Q: The target is UPF0102 protein A3850_016365 from Lewinellaceae: MKDSQQTGQLGEAIAEGYLHQRGFTIVESSYRYRRAEIDLIALKDETYYFIEVKTRRGLGHGHPTVAFTDAKKKLLAKAAAHFMYTANHEGAFRFDVISIVLHPNGQYDLEHLEDAFFPGLH

The starting nanobody, numbered sequentially along its chain, is: DVQLVESGGGLVQPGGSLRLSCAASESIVRFSNMAWYRQGPGEQRELVAVIYIDGSINYADSVKGRFTISRDNAKNMVYLLMSNLRPEDTAVYYCNRYSRRPWGQGTQVTVSS

The two are predicted to dock like this:
């Protein structure tokens, strides 16, 4: 339990640094709306990015599964729509996944899955 | 929930210096990107500095060259050394994990001639 929380915190910190280096501004972390949570919300070039961070410690298994259930996608879409409404944003947005495998010595593998799903917000 | 307590604010003349401290209630500083924010009278809260877990640092343009963020992972502390202070730096300063809520009480910095 405590180790899984530390793993998640490290993964999100790594993802935030990765996004900063690529010109993103992190607007929110752990954004909650009703039963949904979006791990990171970032802004770049007037586009909002709703980002799920999936992290695990590596034992040589590779990246975690990035697929979402239809129920999860619907929850994420509702939370994103609410965020954009309160931000008065009618422009572009995207859902991404950042997948991280942690290794010893602070090493990691990172995969940025751009446009990982289309939530059907309309 | 992690609590973060800011301290070290006060009244200082223009050109002066202050060192702000941030103590976390849990051992979280080494696992987090840490940030200082400030909110001046009648203004929106703004990001001042971020120190990332890899040691890289980002400063707001308004404070570059005057402020230094640092961390002590063993003591679970974050610091903001402010030098060459200006009246425009007058604000309540907040420490938090980067882009996290809720905010603490903050520490008041007042720069007046």
């Amino acid at each position: 339990m405590k180790d899984s929380q530390q793993t998640g915190q490290l993964g999100e910190a790594i993802a935030e640094g990765y996004l900063h280096q690529r010109g993103f501004t992190i607007v929110e972390s752990s954004y909650r709306y009703r039963r949904a949570e979006i791990d990171l919300i970032a802004l770049k070039d007037e586009t909002y990015y709703f980002i799920e961070v999936k992290t695990r410690r590596g034992l040589g298994h590779g990246h975690p599964t990035v697929a979402f259930t239809d129920a999860k996608k619907k929850l994420l879409a509702k939370a994103a729509a609410h965020f954009m409404y309160t931000a008065n944003h009618e422009g572009a947005f995207r859902f991404d996944v950042i997948s991280i495998v942690l290794h010893p010595n602070g090493q990691y593998d990172l995969e940025h899955l751009e446009d990982a799903f289309f939530p059907g917000l309309h | 929930d992690v609590q973060l307590v800011e301290s070290g604010g006060g009244l200082v003349q223009p050109g002066g210096s202050l060192r702000l401290s941030c103590a976390a209630s849990e051992s979280i500083v080494r696992f987090s990107n840490m940030a200082w924010y400030r909110q001046g009278p009648g203004e929106q809260r703004e990001l001042v500095a971020v120190i990332y877990i890899d040691g890289s640092i980002n400063y707001a343009d308004s404070v570059k060259g005057r402020f230094t963020i640092s961390r002590d992972n063993a003591k679970n502390m974050v610091y903001l050394l402010m030098s060459n202070l200006r009246p425009e730096d007058t604000a309540v300063y907040y420490c938090n994990r980067y882009s996290r809520r809720p905010w603490g009480q903050g520490t008041q910095v007042t720069v007046s001639s």

A: All structures and binding effects here are model predictions, so experiments might show something different.

Q: Is p.Asn33Asp, in the binder's CDR1, predicted to enhance affinity, harm it or be neutral?

A: To harm it, leaving no reliable pose. Asn33 rests against the target's helical Ala13 and hydrogen-bonds to its backbone and to Glu16. Aspartate has a similar shape but cannot donate those bonds, and its negative charge probably repels Glu16.

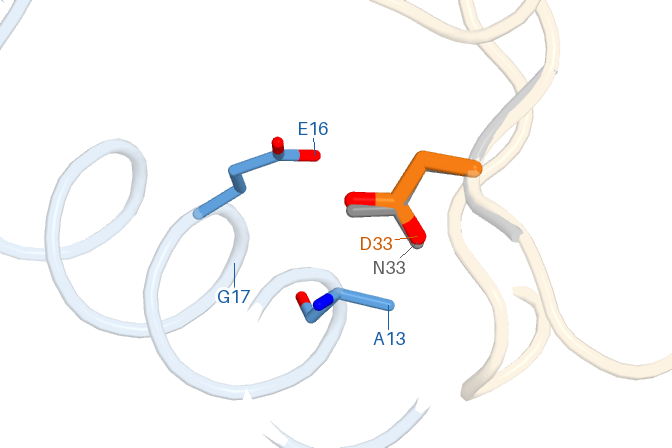
Binder p.Asn33Asp is overlaid on the earlier pose near target Ala13, Glu16 and Gly17, with the old side chain gray, the new one orange and target residues blue. Each close-up shows one of several predicted models, with close polar atoms joined by dashes; the text goes by what most predictions agree on, which may be fewer bonds.

Q: How does the CDR3 variant p.Arg101Leu bind compared with the current lead?

A: More weakly, the model predicts, with no dependable placement. Arg101 forms a salt bridge with the target's Glu28. Leucine offers that acid neither a charge nor a hydrogen bond, which likely explains the loss.

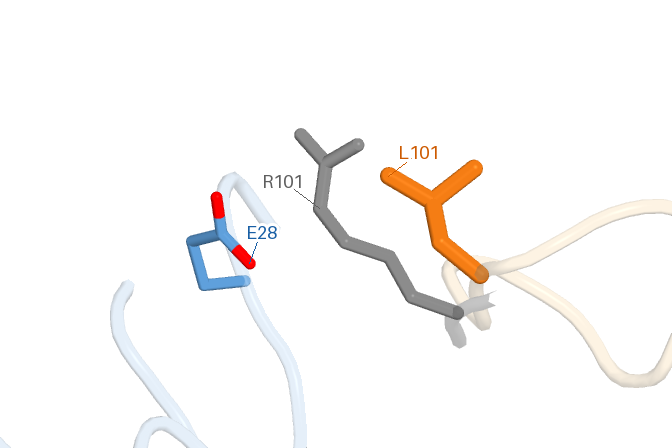
Binder p.Arg101Leu is shown with target Glu28.

Q: Would p.Arg30Tyr, in CDR1, make the complex more or less stable?

A: It is predicted to be about equally stable. Neither side chain touches the target consistently. The binder's Arg100 gains a hydrogen bond to the target's Ser30, but without clear benefit, so the replacement is not kept.

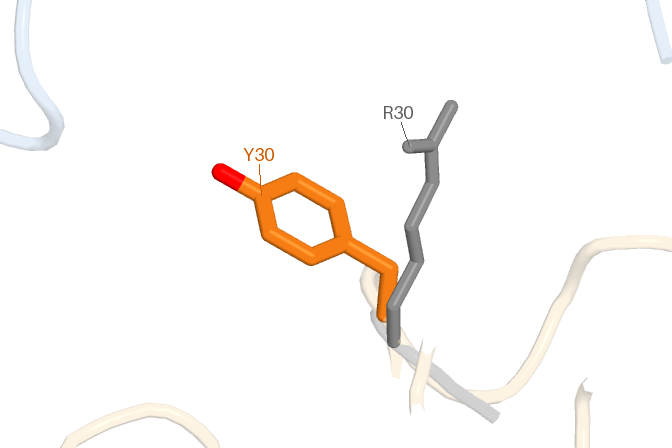
Binder p.Arg30Tyr is shown with no target residue close enough to draw.

Q: How would you classify the effect of p.Arg97Ser, in CDR3, on affinity?

A: Detrimental in the model, which no longer settles on a pose. Arg97 only grazes the target's Gln9, so its contacts do not explain this. It may support the loop's shape or supply positive charge near an acidic surface.

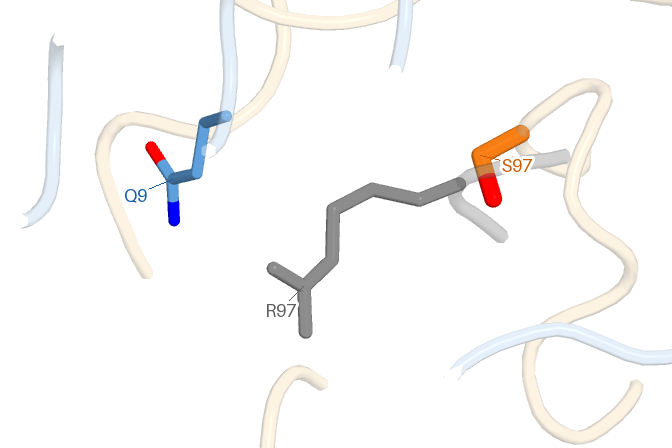
Binder p.Arg97Ser is shown with target Gln9.

Q: How does a variant with p.Asn33Tyr and, in CDR2, p.Asp54His compare with the current lead?

A: It is expected to bind more weakly, and its placement is uncertain. Tyrosine may be too bulky for the space Asn33 fills against the target's Ala13 and Glu16. Asp54 only brushes the target's Gln21, but the two replacements cannot be judged separately.

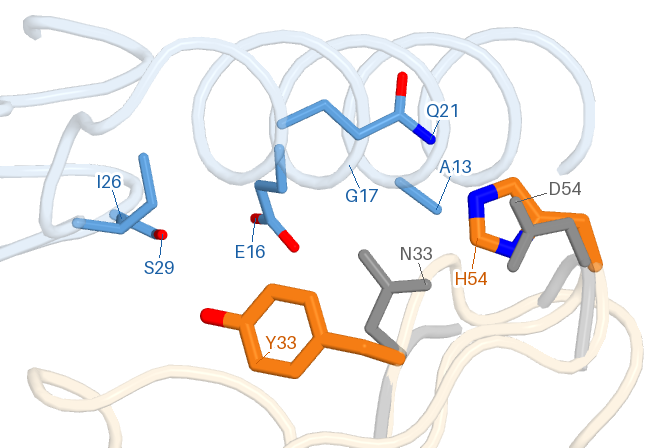
Binder p.Asn33Tyr and p.Asp54His are overlaid on the earlier pose near target Ala13, Glu16, Gly17, Gln21, Ile26 and Ser29.

Q: With p.Phe31Asn and p.Asn33Glu together in CDR1, is the complex more or less stable?

A: Less stable, by prediction, with no convincing pose. The change at 31 removes a ring that lies against the target's Gln6, and the change at 33 again puts an acid near the target's Glu16. Either or both could be responsible.

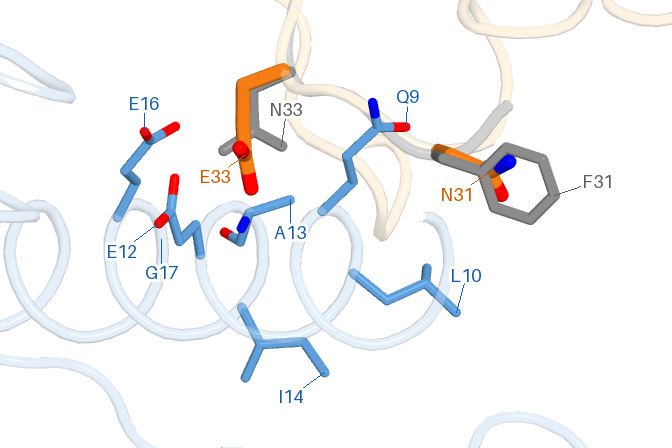
Binder p.Phe31Asn and p.Asn33Glu are overlaid on the earlier pose near target Gln9, Leu10, Glu12, Ala13, Ile14, Glu16 and Gly17.

Q: Is p.Asn33Leu alone enhancing, neutral or detrimental?

A: Detrimental to predicted affinity, again without a trustworthy pose. Leucine is uncharged and near asparagine in size, but its side chain cannot hydrogen-bond to the target's Ala13 backbone or Glu16. This suggests that the position needs the amide's bonding, beyond simply avoiding an acid.

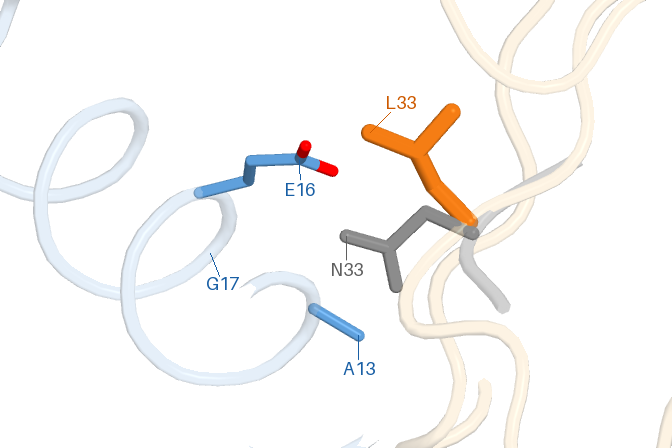
Binder p.Asn33Leu is overlaid on the earlier pose near target Ala13, Glu16 and Gly17.

Q: How does pairing p.Tyr52Thr in CDR2 with p.Ser99His in CDR3 affect binding?

A: Modelled binding is weaker than the current lead's, and no firm pose emerges. Tyr52 covers the target's helical Gly17 and His20 and hydrogen-bonds to His20, a reach threonine lacks. Ser99 lies along a target strand, touching Glu28 and bonding to the backbones of Ile26 and Ser29, where histidine might fit poorly. The blame cannot be divided.

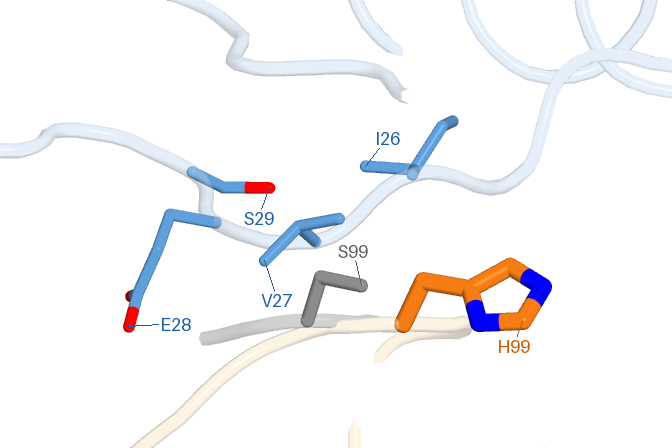
Binder p.Ser99His is shown with target Ile26, Val27, Glu28 and Ser29.

Q: Would p.Ser56Val and p.Asn58Thr, both in CDR2, leave the complex more or less stable?

A: More stable, the model predicts, and this variant becomes the current lead. Position 56 has no lasting target contact before or after, and Thr58 sits against the target's His20 as Asn58 does, so contacts do not explain the gain. Both new residues are beta-branched and may steady the binder's strand, but neither can be credited alone.

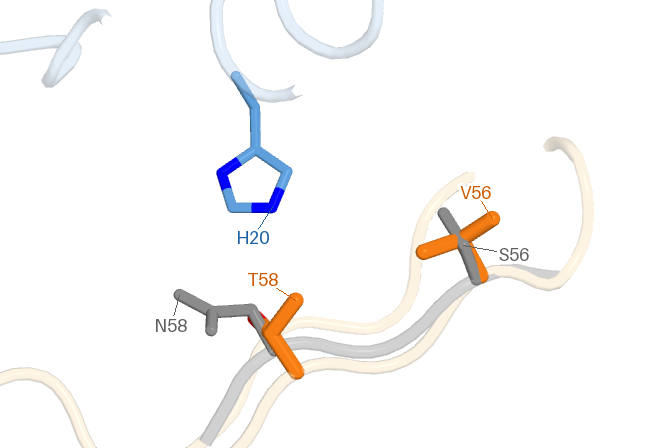
Binder p.Asn58Thr and p.Ser56Val are shown with target His20.

Q: How would you classify p.Arg101Asn on this new background?

A: As detrimental to computed affinity. The salt bridge to the target's Glu28 becomes a hydrogen bond from a neutral side chain. The binder's Tyr98 gains a backbone bond to target Ser29, while Ser99 loses its bond to target Ile26. With the leucine result, this suggests that positive charge matters at 101.

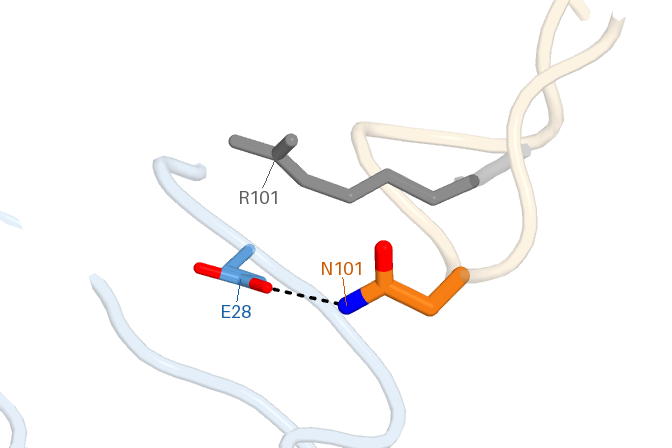
Binder p.Arg101Asn is shown with target Glu28.

Q: How does p.Ser99Arg bind relative to the current lead?

A: More weakly, in the prediction. Arginine keeps the hydrogen bond to the target's Ile26 backbone and adds packing on that residue, but loses the backbone pairing with Ser29. A new bond from binder Asp54 to target Gln21 does not compensate. The long, charged side chain may pull the loop off the strand.

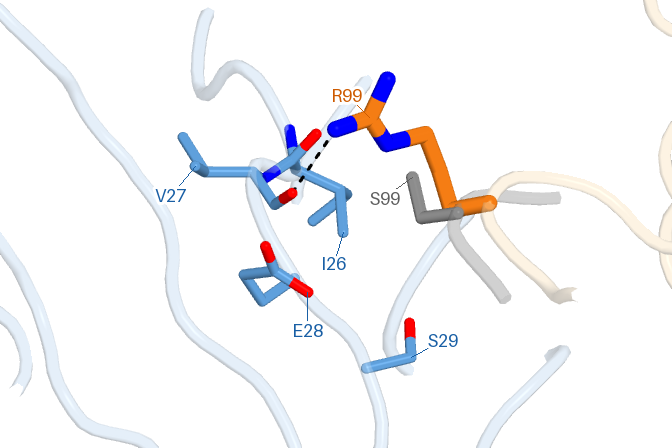
Binder p.Ser99Arg is shown with target Ile26, Val27, Glu28 and Ser29.

Q: If p.Ser99Leu goes in instead, is the complex more or less stable?

A: Much more stable, by prediction, making this the current lead, with Val56 and Thr58 retained. Leucine trades serine's hydrogen bond to the target's Ile26 for nonpolar packing on it, while still bonding through the backbone to Ser29. The binder's Tyr98 leaves Ile26, and Arg100 regains contacts seen in the starting design: a salt bridge to target Glu16 and a hydrogen bond to Ser29. Leucine plausibly covers a hydrophobic spot while seating the loop well.

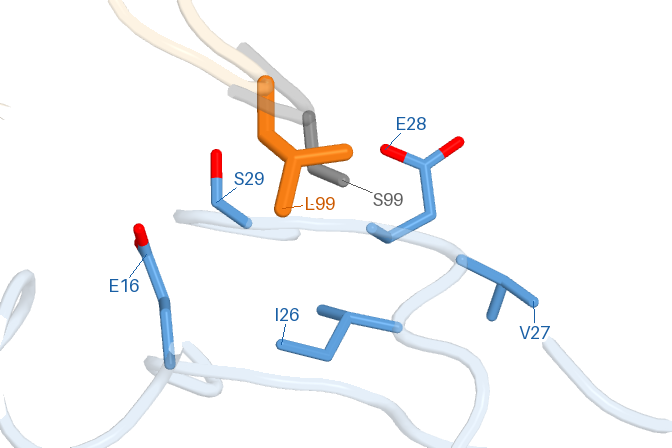
Binder p.Ser99Leu is shown with target Glu16, Ile26, Val27, Glu28 and Ser29.

Q: Is p.Leu99Asp enhancing, neutral or detrimental?

A: Strongly detrimental in the model, with no reliable pose remaining. Leucine's packing on the target's Ile26 gives way to a charged group ill suited to a nonpolar surface. The target's nearby Glu16 and Glu28 probably repel it too.

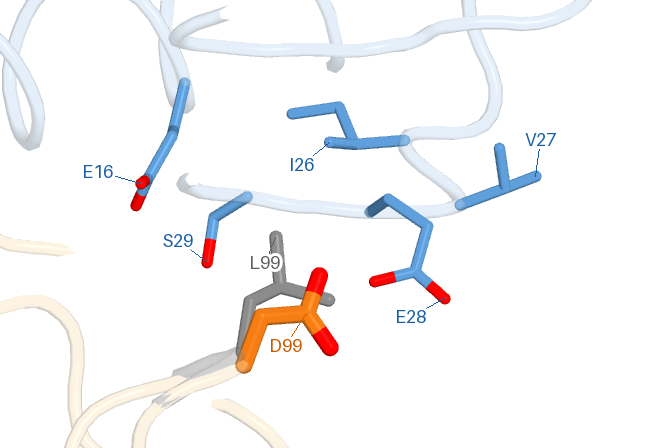
Binder p.Leu99Asp is overlaid on the earlier pose near target Glu16, Ile26, Val27, Glu28 and Ser29.

Q: How does p.Thr58Ser compare with the current lead?

A: It is predicted to bind about as well. Without threonine's methyl group, the residue only skims the target's His20, so that packing, and branching at 58, appear to matter little. Thr58 stays.

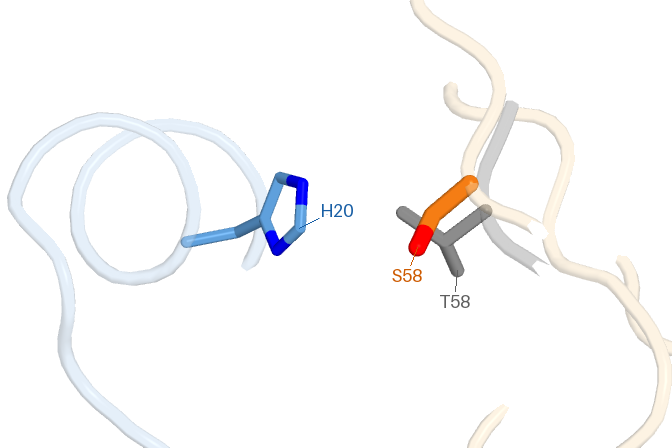
Binder p.Thr58Ser is shown with target His20.

Q: Would p.Tyr52Leu make the complex more or less stable?

A: Far less stable, as modelled. Leucine still meets the target's Gly17 but touches Gln21 in place of His20. The binder's Tyr98 gains a hydrogen bond to His20, and its Ile28 loses contact with target Met1. Glycine leaves an open patch on the helix, which a flat ring probably covers better while also reaching His20.

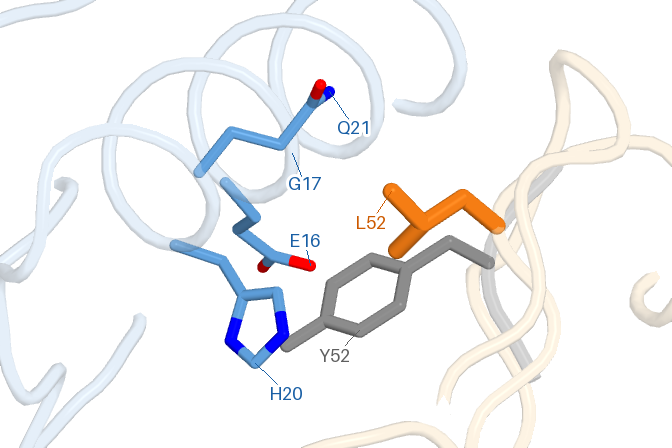
Binder p.Tyr52Leu is shown with target Glu16, Gly17, His20 and Gln21.

Q: How would you classify p.Ser27Asn, in CDR1, combined with p.Leu99Phe?

A: As strongly detrimental to predicted affinity. Position 27 hardly reaches the target's Met1 either way. Phe99 keeps the packing on target Ile26 and the backbone bond to Ser29, and adds contact with Val27, while binder Ser32 gains a hydrogen bond to target Gln9. These contacts do not explain the drop. The ring may strain the loop, but Asn27 cannot be excluded.

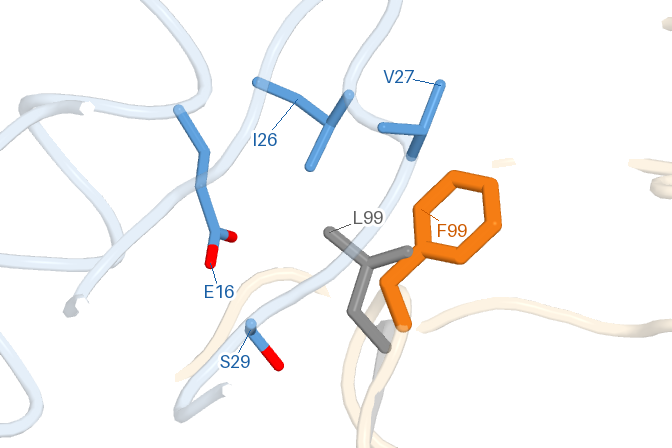
Binder p.Leu99Phe is shown with target Glu16, Ile26, Val27 and Ser29.

Q: How does a variant with p.Asn33Ser and p.Leu99Ser bind compared with the current lead?

A: Much more weakly, the model predicts, and without a credible pose. Returning to Ser99 gives up leucine's packing on the target's Ile26. The previous lead holds a pose with Ser99, however, so Ser33 likely adds to the damage, perhaps being too short to bridge the target's Ala13 and Glu16.

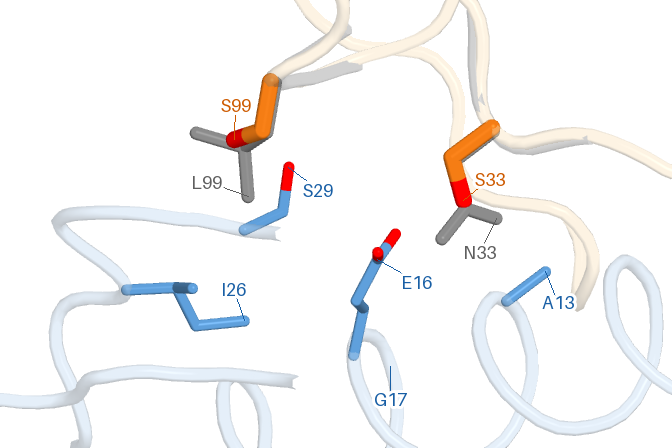
Binder p.Asn33Ser and p.Leu99Ser are overlaid on the earlier pose near target Ala13, Glu16, Gly17, Ile26 and Ser29.

Q: Which design is best overall?

A: The one carrying p.Ser56Val, p.Asn58Thr and p.Ser99Leu. It is predicted to bind far better than the starting design, though confidence in its interface is only moderate. Its sequence is: DVQLVESGGGLVQPGGSLRLSCAASESIVRFSNMAWYRQGPGEQRELVAVIYIDGVITYADSVKGRFTISRDNAKNMVYLLMSNLRPEDTAVYYCNRYLRRPWGQGTQVTVSS

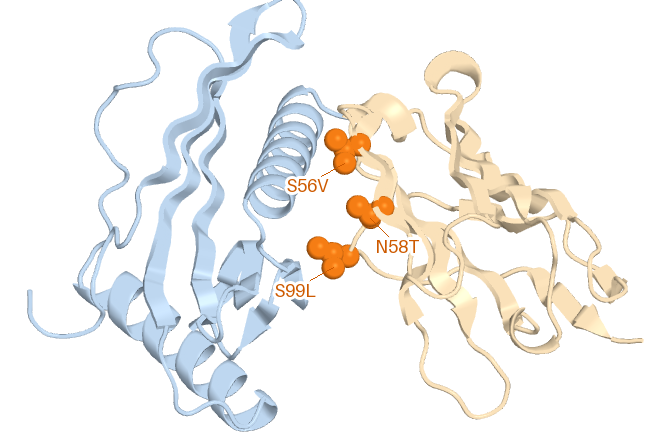
The final complex shows the target in pale blue, the binder in pale orange and the side chains that differ from the start as orange spheres.

Q: What does this target want from a binder?

A: The predictions favor a binder that grips both a helical face and the neighboring strand. On the helix, they favor the amide of Asn33 for the target's Ala13 and Glu16, and the ring of Tyr52 over Gly17 and His20. On the strand, they favor a medium-sized, nonpolar Leu99 against Ile26, with its backbone bonded to Ser29.

Positive charge in CDR3 appears to suit the target's acids. Arg100, never itself replaced, pairs with Glu12 and Glu16. Arg101 pairs with Glu28 in the earlier designs and is worth keeping, although that bridge is not among the final contacts, and so is Arg97. The binder's Ile28, Phe31, Ile53 and Asp54 contact the target's Met1, Gln6, Ala13 and Gln21 respectively, but their individual worth is untested. Positions 30 and 58 tolerate the replacements tried.

The predictions argue against acids at 33 or 99, losing the amide at 33, removing the ring at 52 and neutralizing 97 or 101. They also disfavor arginine at 99 and, less certainly, phenylalanine there, even though both add packing against the target.